# Design review: a minibinder against a DUF2507 domain-containing protein

Target, a DUF2507 domain-containing protein from Bacillaceae (possibly a single domain of it): MESSNDQKNGDMEAVPLFGYELMRDILLPEILGKHTTDILYWGGKSLARRFPLVSLEETEAFFLEAGWGKLTLADDKKDEQIFILSGPFVERRLSLKTDISFKMEAGFLAEQVQSKKKAVTEAAEEIHKRSKTVKIIVRTDSKDKIE

Starting binder, 94 residues: HQFTEEEVRRAMEIMEAALRLVLDILDDMDDGDDDDLKEIKKKLKEVLDILKNMKNDPDFIEAFQEAFNDANSSGNPRDFLEKLADILRKFRNR

The two are predicted to dock like this:
């Protein structure tokens, strides 16, 4: 347990959160235009290839450290996983007065599951404003195999 | 909360690193047949060049700091985009 990291979180979290919010939810969509969701989805897949995670626990920790939120596996079927994304970061993003996307998170999970299943896997997000959560549905086509 | 010059510099470094990562991702995606992706990469490179060259310029830092604090005080991050566009126009040729 690294107690020194806890002492830095206040200053680092305030500045990185606002900077990430501006970059991801405001600046990037302005630059990327109509391609924003597709680029973010592909970007999430690219990040997963750069940060291959083995366990669900590692993935949950990565989501917290990346500022993406608290990730929970709500349902785990052969060809479908349902994740719930929640917590203060998610609630803050959902409160923004702009269209926001969780496609980067969806792409990350799709690629990570695809790496384990060895079959084409895609994901979609569903924003649930009343519960202030995001459902990410990851589906694998087990007949469409990857090496 | 009023962001200090040091906090603003660190935020700009984070933004520069994040935009560089996005550009790397686009390079991995781009197979050369999408003109829209080429234009997006061009825009990203321009913003990155300004951030890289001007992040230590006191006038740039002050302008960015004002934009940061105004957006944070208003609670509306879109106000930042308007000020950022003005900043980028002002410093484009320096």
């Amino acid at each position: 347990m690294e107690s020194s990291n806890d002492q830095k979180n206040g200053d680092m979290e305030a500045v990185p959160l606002f900077g990430y919010e501006l970059m991801r939810d405001i600046l990037l969509p302005e630059i990327l235009g109509k391609h924003t969701t597709d680029i973010l989805y592909w970007g999430g897949k690219s990040l997963a290839r750069r940060f291959p995670l083995v366990s669900l626990e590692e993935t949950e920790a990565f989501f917290l450290e990346a500022g993406w939120g608290k990730l929970t596996l709500a349902d785990d079927k052969k060809d479908e996983q349902i994740f719930i994304l929640s917590g203060p970061f998610v609630e803050r993003r959902l409160s923004l007065k702009t269209d926001i996307s969780f496609k980067m998170e969806a792409g990350f999970l799709a690629e990570q599951v695809q790496s384990k299943k060895k079959a084409v896997t895609e994901a979609a997000e569903e924003i649930h404003k009343r519960s202030k959560t995001v459902k990410i549905i990851v589906r694998t086509d087990s007949k469409d195999k990857i090496e | 909360h009023q962001f200090t010059e040091e906090e603003v510099r660190r935020a700009m470094e984070i933004m520069e690193a994040a935009l560089r990562l996005v550009l790397d991702i686009l390079d991995d995606m781009d197979d050369g047949d999408d003109d829209d992706l080429k234009e997006i990469k061009k825009k990203l490179k321009e913003v990155l060049d300004i951030l890289k060259n001007m992040k230590n310029d006191p006038d740039f830092i002050e302008a960015f700091q004002e934009a940061f604090n105004d957006a944070n005080s208003s609670g509306n991050p879109r106000d930042f985009l308007e000020k950022l566009a003005d900043i980028l126009r002002k410093f484009r040729n320096r």

The site was a mostly helical, hydrophobic surface with polar edges. Binder helix 1 ran along it from target Val15 and Tyr20, across Met23, to Trp42 and Leu47. Helix 2 met the target around Ile31, Lys34 and His35, while helices 3 and 4 covered target Phe18, Leu22, Ile26 and Leu27.

All structures and binding changes here are computational predictions, not experimental observations. Each round was built on and compared with the reference, meaning the best design up to that point.

## Round 1: L81N

When the binder carried L81N, its predicted affinity held steady. Leu81, in binder helix 4, had rested against target Ile26, Leu27 and Glu30, whereas asparagine kept only Ile26. The extra hydrophobic contact apparently contributed little. The starting design remained the reference.

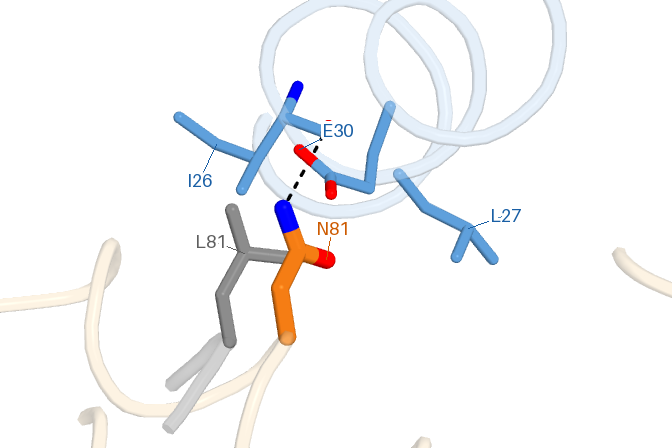
L81N beside target Ile26, Leu27 and Glu30, with the old side chain gray, the new one orange and target residues blue. Dashes in these pictures mark polar contacts in a single prediction; the text counts only contacts that most of the models share.

## Round 2: F80Q

F80Q, compared with the reference, produced looser predicted binding. Phe80 in binder helix 4 had lain against target Leu22. The variant could not be placed reliably, so any explanation is tentative, but a polar amide is probably a poor partner for leucine. Phe80 stayed.

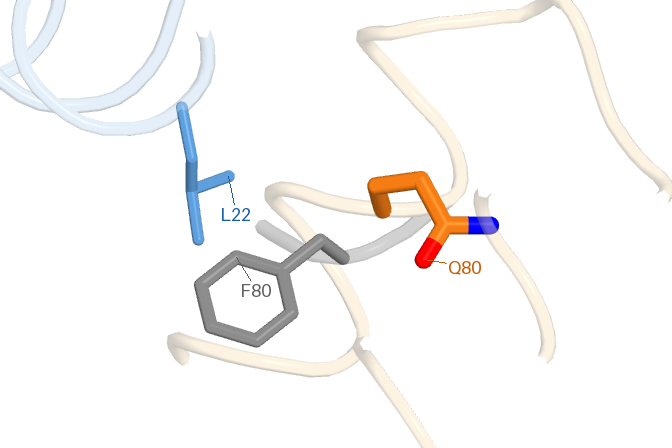
F80Q beside target Leu22.

## Round 3: R78E

The replacement R78E was made in binder helix 4, and the computed outcome was no appreciable change. Arginine had hydrogen-bonded to target Thr98, while glutamate found no lasting partner. Binder Leu21 also lost contact with target Leu47. Tolerance of a charge reversal suggested that the hydrogen bond mattered little. The replacement was not kept.

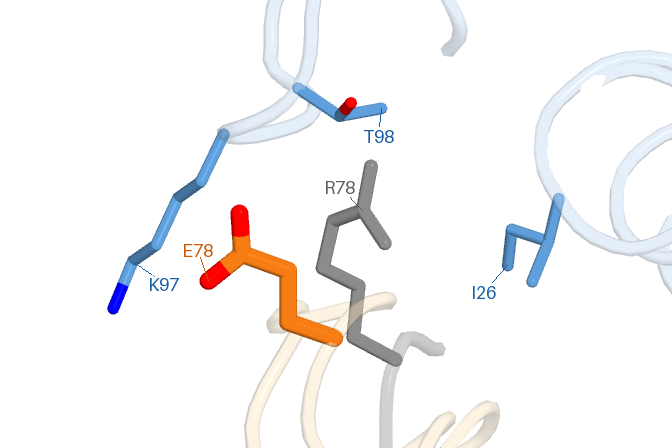
R78E with target Ile26, Lys97 and Thr98.

## Round 4: L19I

With L19I in the binder, modelled affinity stayed about level. This helix 1 leucine had only grazed target Leu27 and Leu28, and isoleucine brushed target Met23 instead. One marginal hydrophobic contact seemed as good as another, and the reference stood.

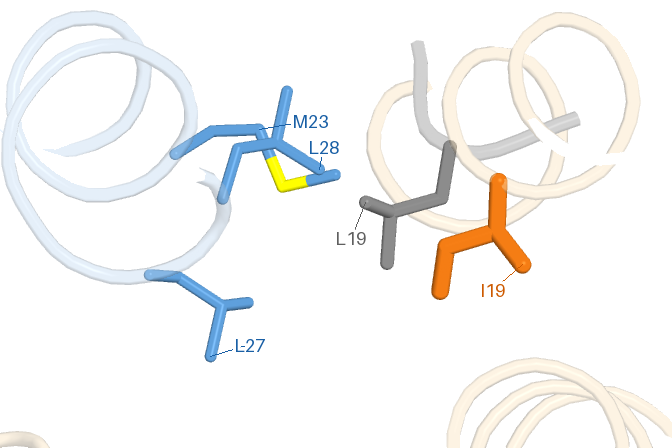
L19I with target Met23, Leu27 and Leu28.

## Round 5: N72Y

N72Y, set against the reference, gave far tighter predicted binding. Asn72 in binder helix 3 had scarcely reached target Phe18, but tyrosine packed against it. A broad aromatic face probably covered that hydrophobic ring better than a small amide could. Binder Phe3 and Glu7 also picked up target Pro16, while binder Ile14 shifted from target Pro16 to Val15. This design became the reference.

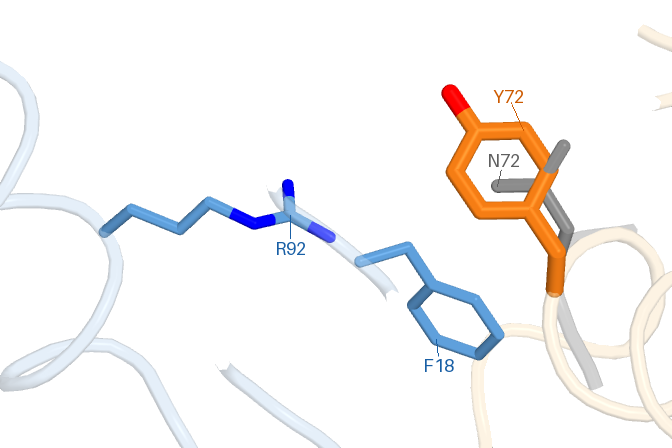
N72Y with target Phe18 and Arg92.

## Round 6: F80T

The binder received F80T, and the predicted outcome was a steep decline. As with glutamine, no dependable pose emerged, leaving the new contacts unknown. Both results were consistent with a need for a large nonpolar side chain against target Leu22. Threonine's branching next to the backbone may also have strained helix 4. Phe80 was retained.

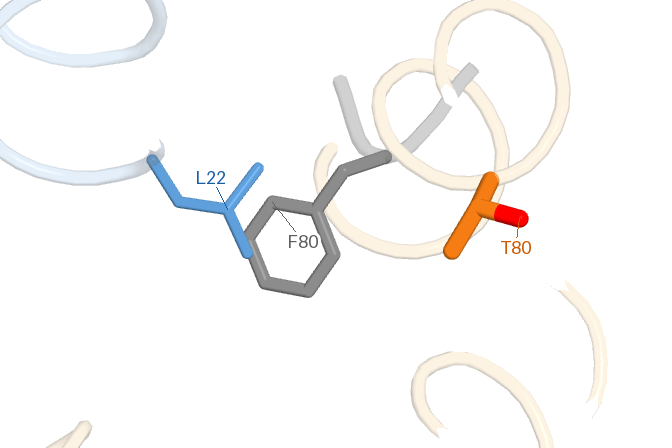
F80T laid onto the earlier design's pose, beside target Leu22.

## Round 7: I14F

When the binder carried I14F, its computed affinity rose. In helix 1, phenylalanine preserved isoleucine's contacts with target Val15 and Tyr20 and extended to Met23, which binder Leu19 now engaged as well. The larger ring plausibly filled this hydrophobic patch more completely.

Elsewhere, binder Asp36 regained its hydrogen bond to target His35, while binder Val22 and Phe68 lost contact with target Leu32 and Pro16, respectively. I14F was carried forward.

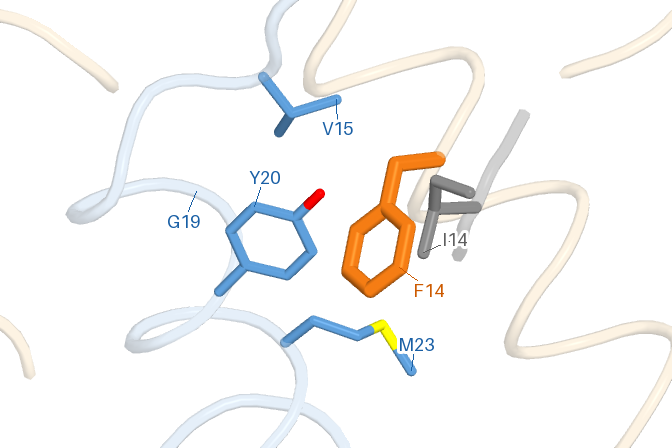
I14F with target Val15, Gly19, Tyr20 and Met23.

## Round 8: F68L

F68L, compared with the reference, produced much looser modelled binding. Phe68 in binder helix 3 had spanned target Phe18, Gly19 and Leu22, whereas leucine only skimmed Phe18 and Leu22. Glycine leaves room on a helix surface, and leucine probably lacked the reach and flat shape to occupy it. Binder Phe3 and Glu7 also moved from target Pro16 to Val15, which binder Phe14 lost. The replacement was dropped.

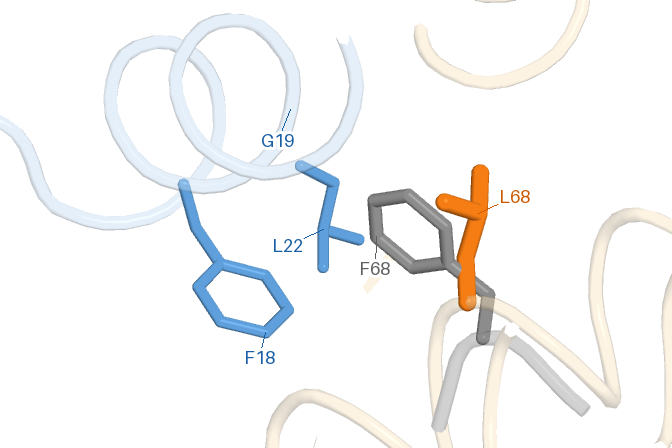
F68L with target Phe18, Gly19 and Leu22.

## Round 9: L84I

L84I was introduced in binder helix 4, and the result was a large decline in predicted binding. Leucine had sat against target Leu27, but isoleucine held no consistent contact. Binder Phe14, Met15 and Pro77 also lost target Val15, Leu22 and Phe18, respectively. The two side chains are equal in size, so isoleucine's branch nearer the backbone may have disturbed the surrounding packing. Leu84 stayed.

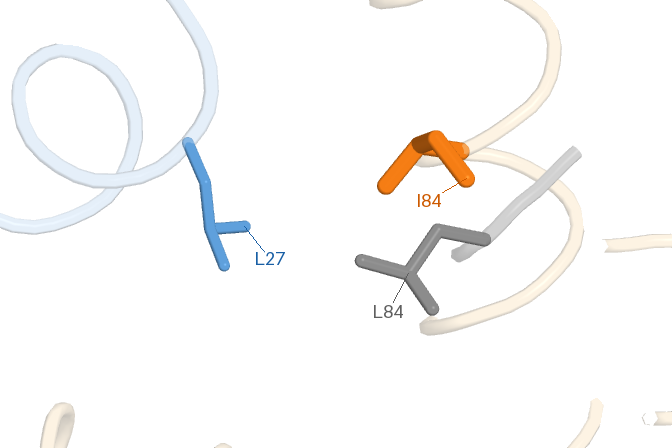
L84I beside target Leu27.

## Round 10: D28E and K43R

With D28E and K43R together, the binder's predicted affinity rose. Asp28 in binder helix 1 had made only glancing contact with target Trp42. The longer glutamate hydrogen-bonded to target Ser46 and formed salt bridges with Arg49 and Arg50. In binder helix 2, Lys43 had lacked a stable partner, while arginine hydrogen-bonded to the backbone of target Ile31.

Each replacement preserved charge and added reach, which may explain the gain, but their contributions were not separated. Both entered the reference.

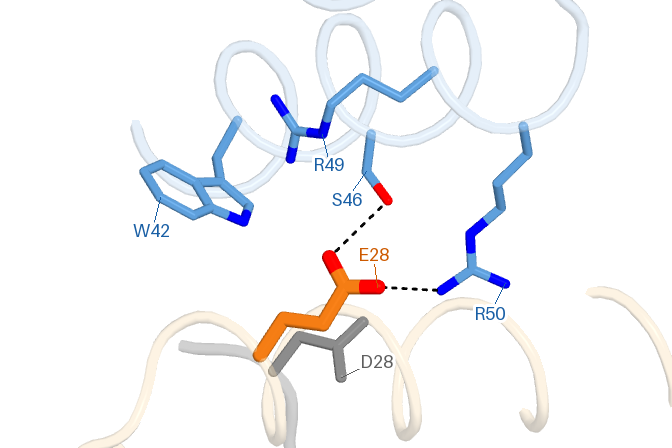
D28E with target Trp42, Ser46, Arg49 and Arg50.

## Round 11: L21F

L21F, relative to the reference, yielded tighter computed binding. Leu21 in binder helix 1 had been only lightly in touch with target Leu47 and Arg50. Phenylalanine settled against both and against target Gly43, probably filling space beside the glycine. Binder Val22 also gained contact with target Leu32, and target Trp42 acquired packing from binder Ile25 and a hydrogen bond from binder Glu28. L21F was kept.

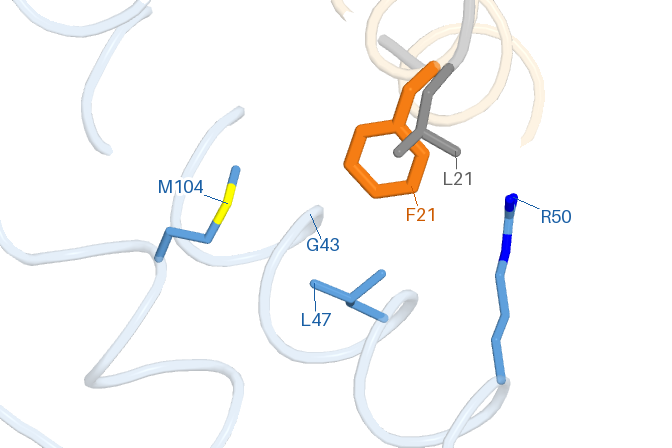
L21F with target Gly43, Leu47, Arg50 and Met104.

## Round 12: F68M and L81Y

F68M and L81Y were made together, and the predicted outcome was a sharp decline. Binder Met68 retained target Leu22 but gave up Phe18 and Gly19. Binder Tyr81 retained target Leu27 and Glu30 but gave up Ile26. The earlier F68L result made loss of the ring at 68 a likely cause, although a bulky tyrosine at 81 could also have hurt. Neither was adopted.

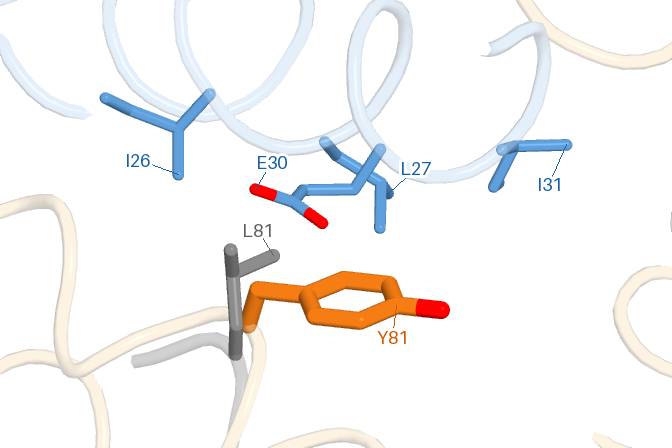
L81Y with target Ile26, Leu27, Glu30 and Ile31.

## Round 13: I25V, L26V, D36E and R78F

When the binder carried I25V, L26V, D36E and R78F, its modelled affinity increased. The smaller helix 1 residues kept their partners, binder Val25 on target Trp42 and Gly43 and binder Val26 on target Ile39. Glu36 in binder helix 2 likewise preserved the salt bridge to target Lys34 and the hydrogen bond and packing with His35.

Binder Arg78, which in the reference formed a salt bridge with target Glu30, gave way to a ring lying on target Ile26 and Thr98. Binder Met29 also gained target Asp38, and binder Glu28 lost its hydrogen bond to target Ser46. New nonpolar packing at 78 was a plausible contributor, but no replacement was tested alone. All four were carried forward.

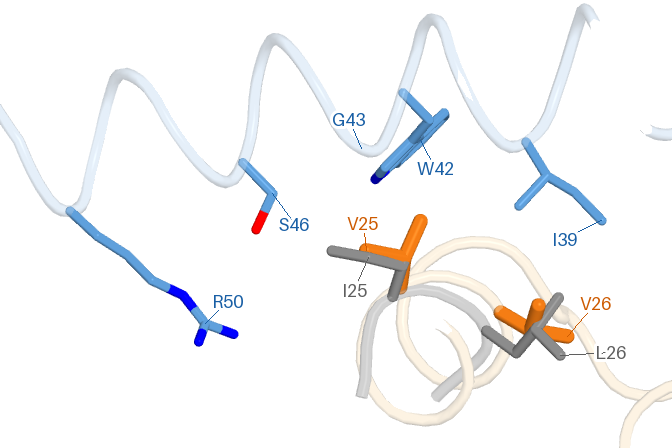
I25V and L26V with target Ile39, Trp42, Gly43, Ser46 and Arg50.

## Round 14: L84F

L84F, compared with the reference, produced roughly equivalent predicted binding. Phenylalanine met target Leu27 just as leucine had. Together with L84I, this suggested that the position tolerated added bulk better than branching next to the backbone. The reference kept Leu84.

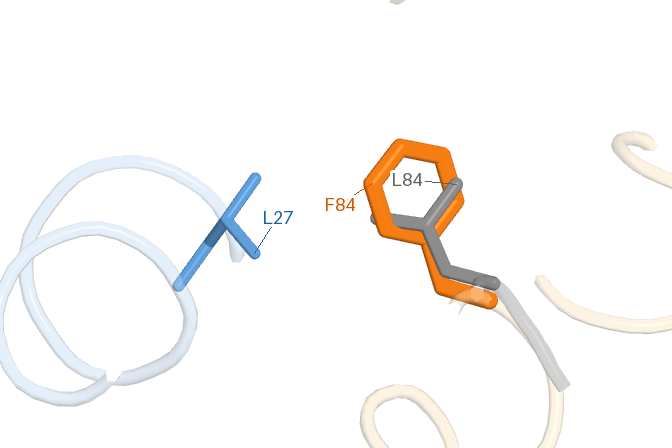
L84F beside target Leu27.

## Round 15: E7W

E7W was placed in binder helix 1, and the computed outcome was a large decline. Glutamate had lain against target Pro16, whereas tryptophan occupied target Gly19 and Tyr20. Binder Phe14, Met15 and Phe68 lost target Met23, Leu22 and Phe18, respectively, although binder Leu44 gained target Leu32. The bulky indole probably intruded on an already well-packed region. Glu7 stayed.

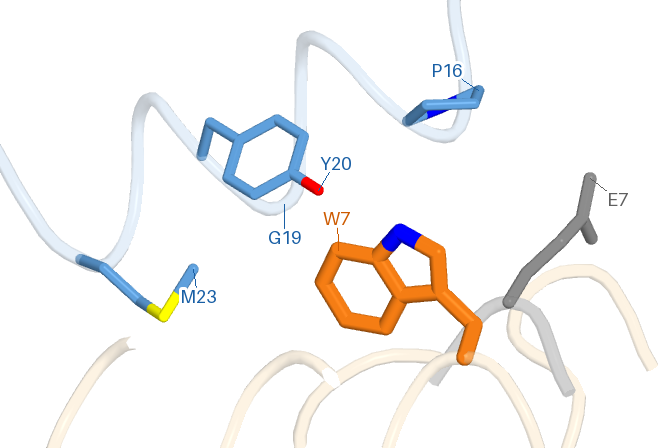
E7W with target Pro16, Gly19, Tyr20 and Met23.

## The final design

The best design came from round 13 and was predicted to bind far better than the start. It carried I14F, L21F, I25V, L26V, D28E, D36E, K43R, N72Y and R78F.

Final sequence: HQFTEEEVRRAMEFMEAALRFVLDVVDEMDDGDDDELKEIKKRLKEVLDILKNMKNDPDFIEAFQEAFNDAYSSGNPFDFLEKLADILRKFRNR

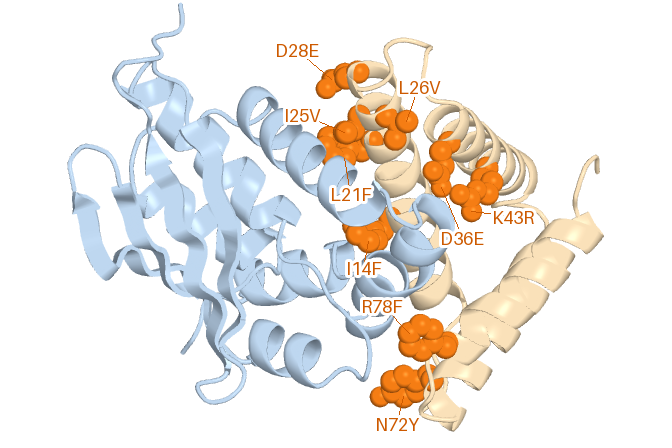
The whole final complex, with the target pale blue, the binder pale orange and side chains that differ from the start as orange spheres.

## What this target wants from a binder

The predictions favored aromatic side chains over the target's hydrophobic surface. Binder Phe68, Tyr72 and Phe80 covered the patch formed by target Phe18, Gly19 and Leu22. Binder Phe14 spanned target Val15, Tyr20 and Met23, and binder Phe21 lay over target Gly43 and Leu47. Against target Leu27, binder position 84 accepted leucine or phenylalanine.

At the polar edges, the favored design used long charged side chains: binder Glu28 toward target Arg49, binder Glu36 toward target Lys34 and His35, and binder Arg43 toward the backbone of target Ile31. These, like binder Val25, Val26 and Phe78, were supported only in combination. Binder positions 19, 78 and 81 each tolerated a single replacement with little predicted effect.

The predictions argued against polar residues at binder position 80, loss of the ring at 68, isoleucine at 84 and tryptophan at 7. They favored added bulk where it extended existing packing, and disfavored it where neighboring residues lost their hold on target Phe18, Leu22 and Met23.